# Designing a minibinder against a NusG-like N-terminal domain-containing protein

Target sequence: MRSSWYAVHVRSRHEFKVRESLEAKGLETFLPTVERLRQWKDRKKKVLFPLFSGYLFVRLEDIESSFLHVVKTSGVLRILGNGSFFIPVPEDQIQNLYALVTSKLPLEDHPYLKEGQRVVISSGPLRGVKGVLVRKERERILVVSVDLIQKGVSVKVAADAVEPLLSE

Starting binder: QKRLLFQILFGIIIKLSEIIAKLMEKLDEAEEEEYYDEEEEEDDDDDDENYEEIEKIKKIIKALKKILYQAFDMAENVIAAQQ

The predicted pose of the binder on its target:
């Protein structure tokens, strides 16, 4: 009876409402967010946005006994899977996202990217995070992706903070 | 017996949920990005030339949700009977 993370597809712009509803049911959730500056009349205001529009994650111990609690929640469209089964999100992908969000580093949306130079962060707040290194102009960008939702996020990294990931 | 019924209901829930999600995406696409009121505004007026397509999609979603909720109820009963 080990718990697993599942990706939940929700109505656009309902991510926070759905998180609240799921947590009120006693479920552990993870809604990764980023801060954006928004123009508000003559000032700028920090506003939290979902990192992946239309998605959040929920931790469930027994999917067959608990999925109804999730899918019956207002604003939930479905739990992601392969058309026949719900499929858990790998724990390391969730941990990568958690490290990125809690780092407070500037994050940008990025298309899903799995192929390329795989690296691991060796120092700093992102130590241990794995992803694909992309060189763009004069910058180095780490792309971290979630396979099941086919989306990624990028962050600028220093050249001396990354090491090549030794593959098996 | 109950395992087979649960598997059938499970498959129905998955498939209907996928269909409804795709229709919701079409609904968002058809309405474009002029949605400025998040409060419940049922039975909107026919203010615009695309309203027939939008209303058709909404009716289909509503009908499919009725079936989905029946499947939810049946699945919940199956789970409860296993206690």
């Amino acid at each position: 009876m080990r718990s697993s993370w599942y990706a939940v597809h929700v109505r656009s712009r309902h991510e926070f409402k759905v998180r609240e509803s799921l947590e009120a049911k006693g479920l552990e959730t993870f809604l990764p967010t980023v801060e954006r500056l928004r123009q508000w009349k003559d000032r700028k205001k920090k506003v939290l946005f979902p990192l992946f529009s239309g998605y959040l994650f929920v931790r469930l111990e027994d999917i067959e006994s608990s999925f109804l609690h999730v899918v019956k929640t207002s604003g939930v469209l479905r739990i992601l899977g392969n058309g026949s089964f719900f499929i858990p999100v790998p724990e390391d992908q969730i941990q990568n996202l958690y490290a990125l969000v809690t780092s407070k580093l500037p994050l940008e949306d990025h298309p899903y990217l799995k192929e390329g130079q795989r690296v691991v962060i060796s120092s700093g707040p992102l130590r241990g995070v794995k992803g694909v290194l992309v060189r763009k102009e004069r910058e180095r960008i780490l792309v971290v992706s979630v396979d099941l939702i086919q989306k990624g996020v990028s962050v600028k990294v220093a050249a001396d903070a990354v090491e090549p990931l030794l593959s098996e | 017996q109950k395992r087979l019924l649960f598997q059938i209901l499970f498959g129905i829930i998955i498939k209907l949920s996928e269909i409804i999600a795709k229709l919701m995406e079409k609904l968002d696409e058809a309405e474009e990005e002029e949605y400025y009121d998040e409060e419940e505004e049922e039975d909107d007026d026919d203010d615009d030339e695309n309203y027939e397509e939008i209303e058709k999609i909404k009716k289909i979603i509503k009908a499919l949700k009725k079936i989905l909720y029946q499947a939810f109820d049946m699945a919940e009963n199956v789970i409860a009977a296993q206690q």

All structures and changes in binding described here are computed predictions, not measurements.

## The helical face and the neighbouring strands

The first mutant combines I13L, S17D and E76A. Binder I13 rests on target F67, S17 grazes target L77 and R78, and E76 forms a salt bridge with target K72. Predicted binding is sharply reduced. No reliable pose emerges, so the contacts cannot say why.

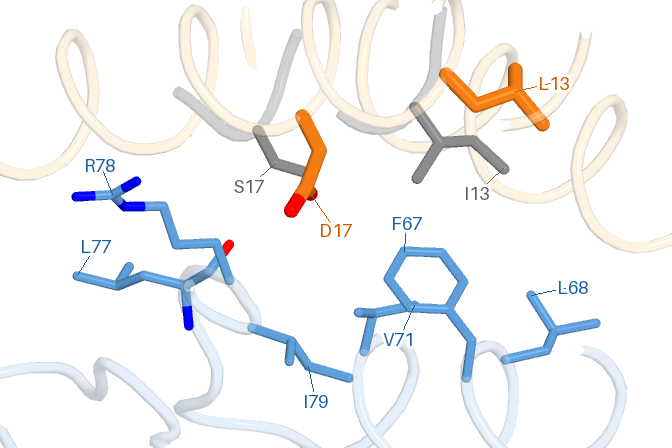
S17D and I13L near target F67, L77 and R78, with old side chains gray, new ones orange and target residues blue. Throughout, dashed lines are the polar contacts of just the one model drawn; the text follows the consensus of the predictions, so the two can differ.

F10K and S17T alter a phenylalanine lying against target F67 and F86 and the serine beside target R78. The modelled interface improves, and this mutant becomes the template, the base for further changes. K10 keeps both aromatic contacts and adds a salt bridge to target E64, which also gains a hydrogen bond from binder Q7. T17 settles against target R78. Lysine probably suits this spot because its long stem covers the rings while its charge reaches the acid, though either change could supply the gain.

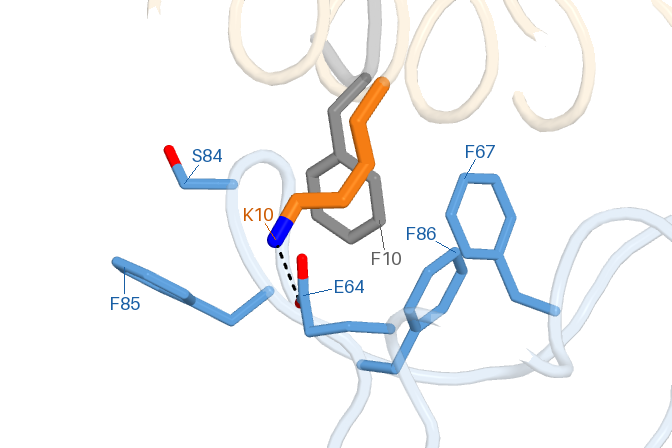
F10K beside target E64, F67 and F86.

E32D shortens a side chain with no stable target contact, while E76F replaces the glutamate touching target L68 and paired with K72. The mutant is predicted to bind much worse. The pose shifts, F76 lies against target L68, H69 and K72, and binder E25 loses its hydrogen bond to target H9. Since D32 makes no contact either, the lost salt bridge is the likelier cause.

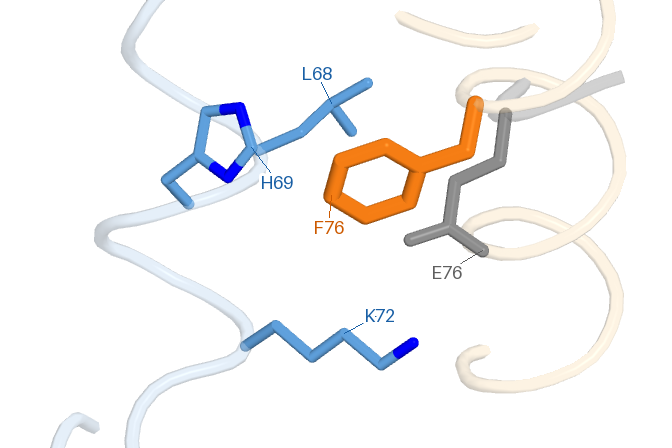
E76F beside target L68, H69 and K72.

Next come L4M, E18N and E32F; of the original residues, only E18 touches the target, at R78. Predicted binding is essentially unchanged. N18 hydrogen-bonds to that arginine, apparently an adequate substitute, while M4 and F32 stay clear. The bond from binder E25 to target H9 disappears at no evident cost.

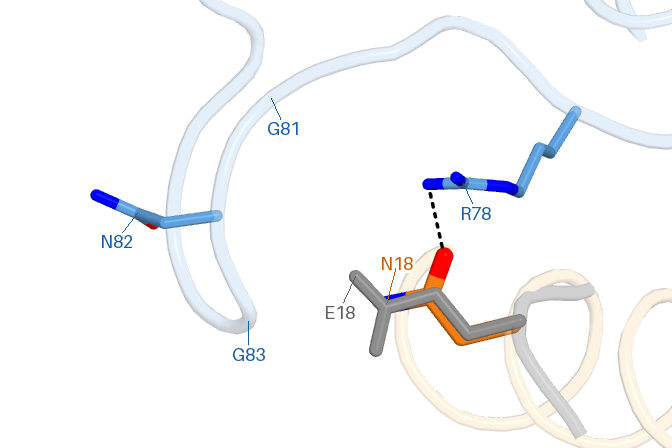
E18N near target R78 and G83.

## Target H9 and the flanking loops

K22P and D45E alter residues without target contacts, and E25D shortens the glutamate hydrogen-bonded to target H9. This mutant is predicted to bind more tightly and becomes the template. D25 keeps the bond, while P22 and E45 make no contact. Binder D28 and E32 now form salt bridges with target R11 and R13, and E18 bonds to the backbone of target G83. The shorter acid or the helix-bending proline may reseat the first helix, but their effects are not separated.

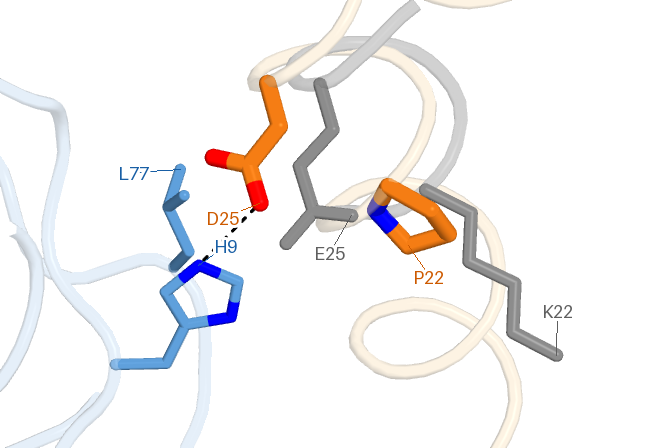
E25D and K22P near target H9 and L77.

I13A and I14G trim the isoleucines covering target F67, G83 and F86, while E76K reverses the charge facing target K72. The modelled interface deteriorates severely. No dependable pose remains. Lost hydrophobic surface, a helix loosened by glycine and charge repulsion are all plausible causes.

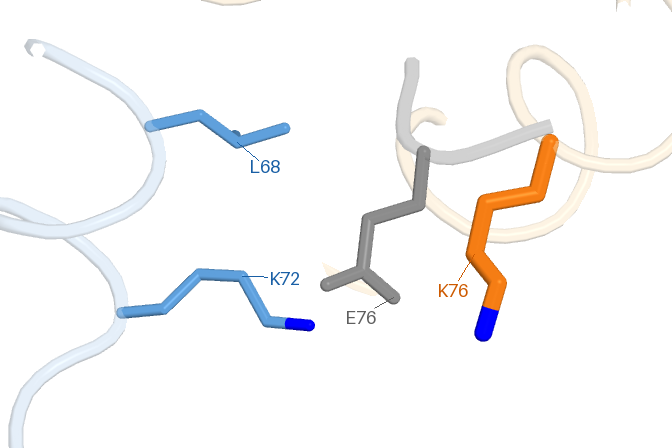
E76K near target L68 and K72, with the mutant overlaid on the template's pose.

I8T and G11L affect positions without target contacts, and F72L shrinks the binder's ring against target L68, V71 and K72. Predicted binding holds level. L72 retains target V71 and K72, binder I79 takes up target L68, and L11 reaches target S84. This patch seems to accept a smaller hydrophobe, perhaps with help from the added contacts.

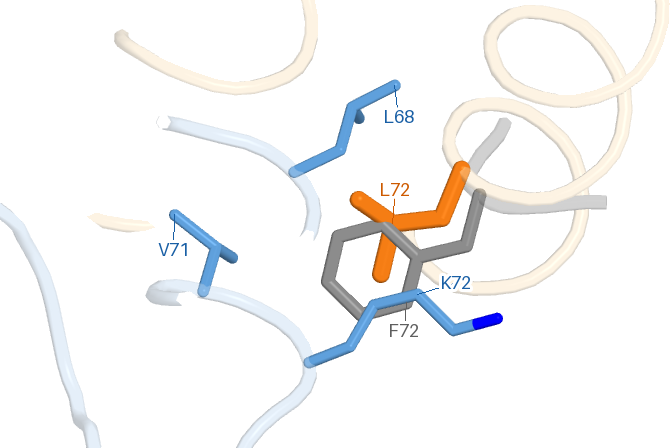
F72L beside target L68, V71 and K72.

A21G, D25E and E32K alter the binder's contacts with target L77 and R78, H9, and R13, respectively. Together they are predicted to impair binding greatly. G21 only brushes target L77, E25 still bonds to target H9, and K32 loses the target. Glycine probably weakens both packing and helix, and lysine may be repelled by the arginine-rich loop.

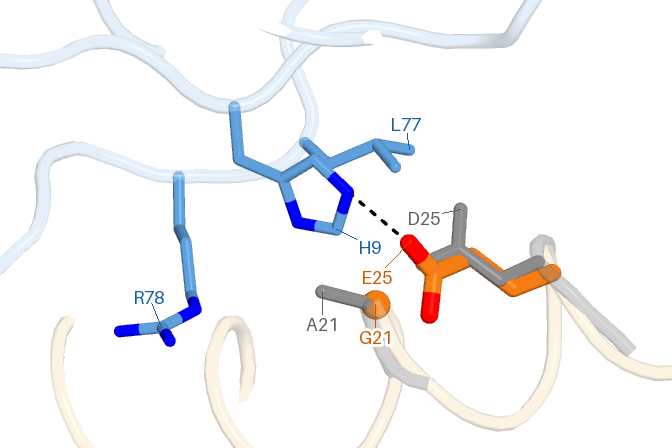
D25E and A21G beside target H9, L77 and R78.

Another mutant carries E18N, M24A and E32Y. In the template, E18 pairs with target R78 and bonds to G83, M24 covers target R11 and L77, and E32 pairs with target R13. Predicted binding stays about the same. N18 bonds to target R78, A24 keeps only target L77, and Y32 makes no stable contact. New contacts from binder I14 to target F85 and from D28 to target S12 may compensate.

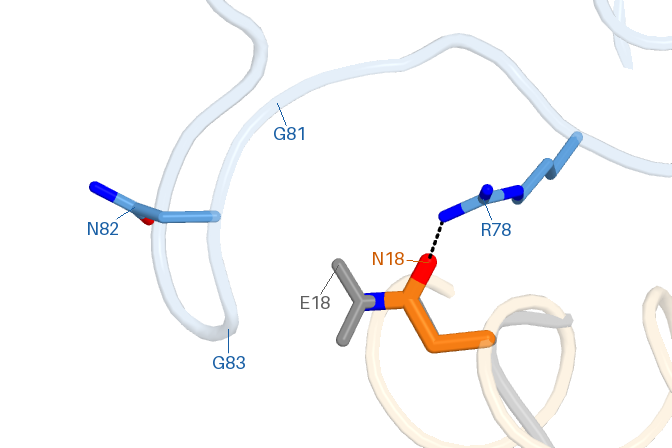
E18N near target R78 and G83.

## The strand around target L77 and R78

A21F enlarges the alanine against target L77 and R78, while D28N and E76R remove the acids paired with target R11 and K72. The mutant is predicted to bind far more weakly. It has no trustworthy pose. The ring may not fit where a methyl group sat, but the charge changes could equally be responsible.

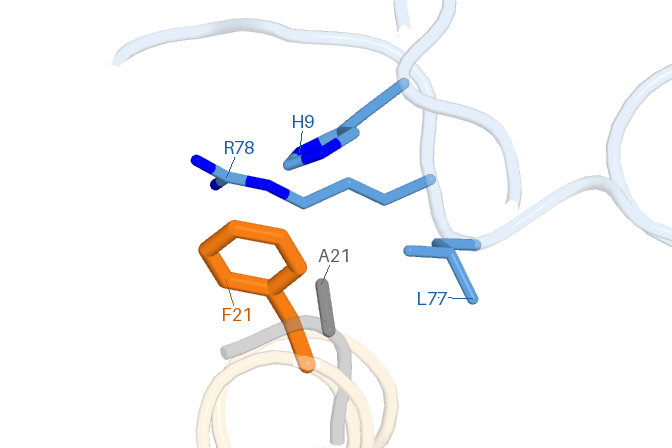
A21F near target H9, L77 and R78.

T17K and M24I replace the threonine on target R78 and the methionine on target R11 and L77. The modelled interface deteriorates. I24 preserves both contacts, while K17 reaches the backbone of target V71 and V76. Binder K10 and I14 pick up target S84, but I13, I14 and E18 lose their packing against target F67, G83 and R78, respectively. The long lysine may push the helix out of its seat.

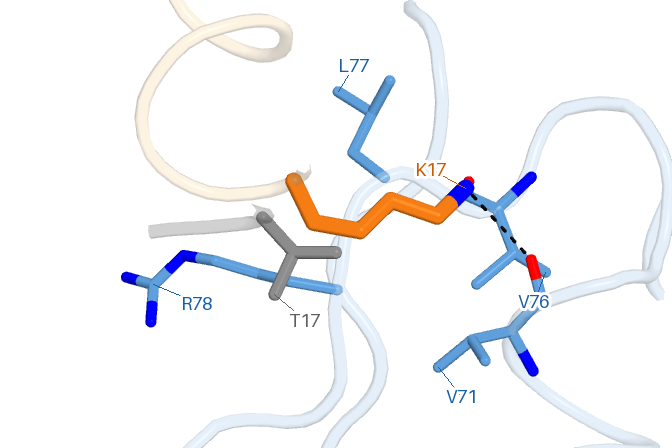
T17K among target V71, V76, L77 and R78.

## The edges of the interface

L4E changes a residue with no target contact, and E32Y replaces the partner of target R13. Predicted binding barely differs. E4 remains free and Y32 lies against the arginine, suggesting that this salt bridge is dispensable.

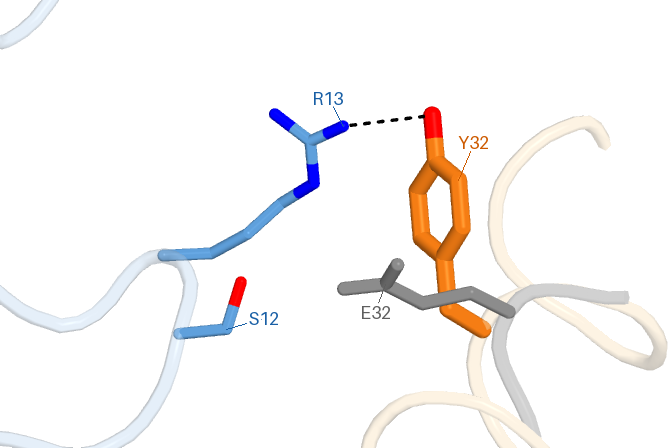
E32Y beside target S12 and R13.

E18N, E32F and F72L together alter the acids paired with target R78 and R13 and the ring on target L68, V71 and K72. The mutant is predicted to bind about as well as the template. N18 bonds to target R78, F32 rests on target R13, L72 gives up target L68, and binder I14 gains target F85. Each site keeps some contact, which may be enough.

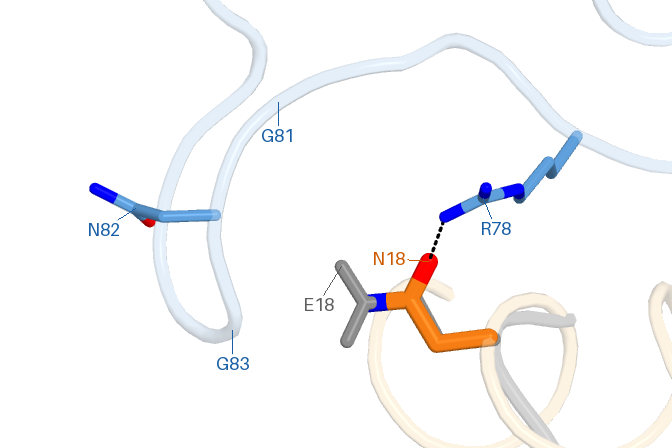
E18N near target R78 and G83.

Y69D and I79Q lie on the binder's second helix, where Y69 has no target contact and I79 skims target L68. Predicted binding is effectively unchanged. D69 stays free, Q79 lightly touches target E64, S65 and L68, and binder F6 gains target L68. Both positions appear peripheral.

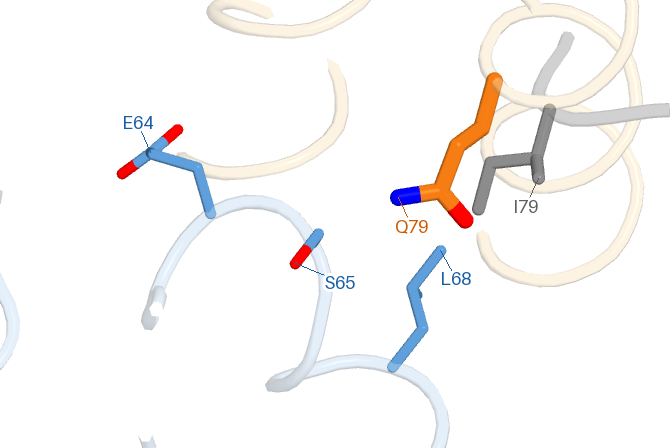
I79Q near target E64, S65 and L68.

## Polar contacts at target K72, E64 and H9

D25E, E76A and I79T change the residues bonded to target H9, paired with target K72 and skimming target L68. This combination is predicted to bind worse. E25 keeps its bond, A76 only grazes target L68, and T79 loses contact. The missing salt bridge is a likely cause, although the longer acid at 25 may contribute.

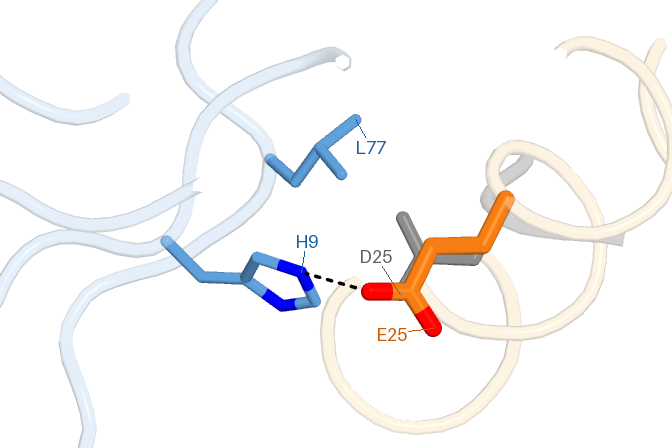
D25E beside target H9 and L77.

Q7A and K10N replace both polar partners of target E64, the lysine also covering target F67 and F86; D25V replaces the partner of target H9. Predicted binding is reduced. A7 makes no contact, N10 keeps only target F67, and V25 brushes target H9 and L77. Either lost polar anchor could explain the decline.

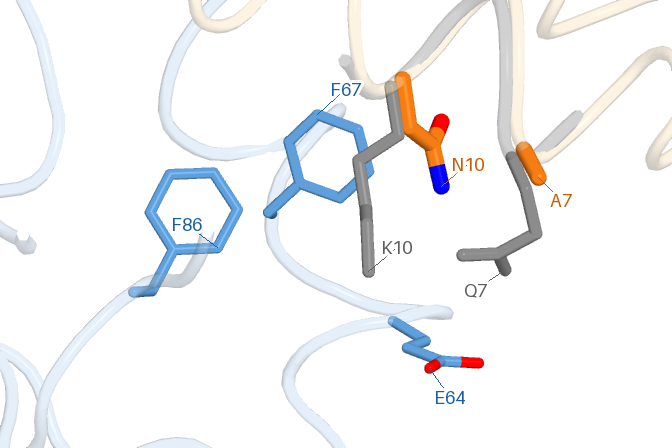
K10N and Q7A near target E64, F67 and F86.

E18N and D25V alter the residues bonded to target R78, G83 and H9, while E49K changes a residue without contacts. The modelled interface is about as good as the template's. N18 bonds to target R78, V25 lightly touches target H9 and L77, and K49 stays free. With D25V tolerated here, the preceding decline more likely comes from Q7A or K10N.

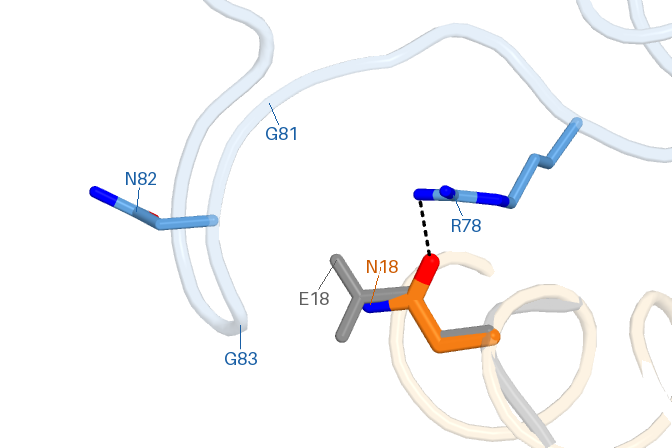
E18N near target R78 and G83.

## What the target asks of a binder

The best design carries F10K, S17T, K22P, E25D and D45E. It has a confidently modelled interface and is predicted to bind far better than the starting binder.

Final sequence: QKRLLFQILKGIIIKLTEIIAPLMDKLDEAEEEEYYDEEEEEDDEDDDENYEEIEKIKKIIKALKKILYQAFDMAENVIAAQQ

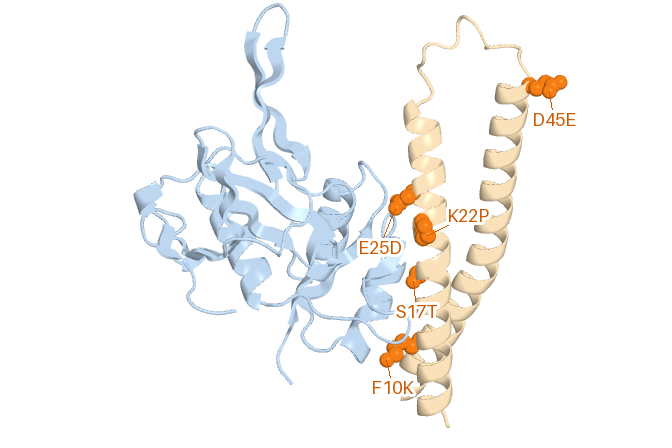
The final complex, with the target pale blue, the binder pale orange and side chains that differ from the start as orange spheres.

The predictions favor hydrophobic cover for target F67 and F86, supplied by binder F6, I13, I14 and the stem of K10, with Q7 and K10 engaging target E64. Along target L77 and R78, they favor compact residues such as T17 and A21. On the second helix, phenylalanine or leucine at 72 suits target V71, and glutamate at 76 suits target K72. Every mutant lacking E76 is predicted to bind worse, though each carries other changes too.

Binder D25, D28 and E32 complement target H9, R11 and R13, but there is latitude: valine is tolerated at 25, aromatic residues at 32, asparagine at 18 and alanine at 24. As inferences from combined changes, the predictions argue against glycine at 14 or 21, a bulky ring at 21, charge at 17, glutamate at 25, and lysine or arginine facing the target's own positive charges at R13 and K72.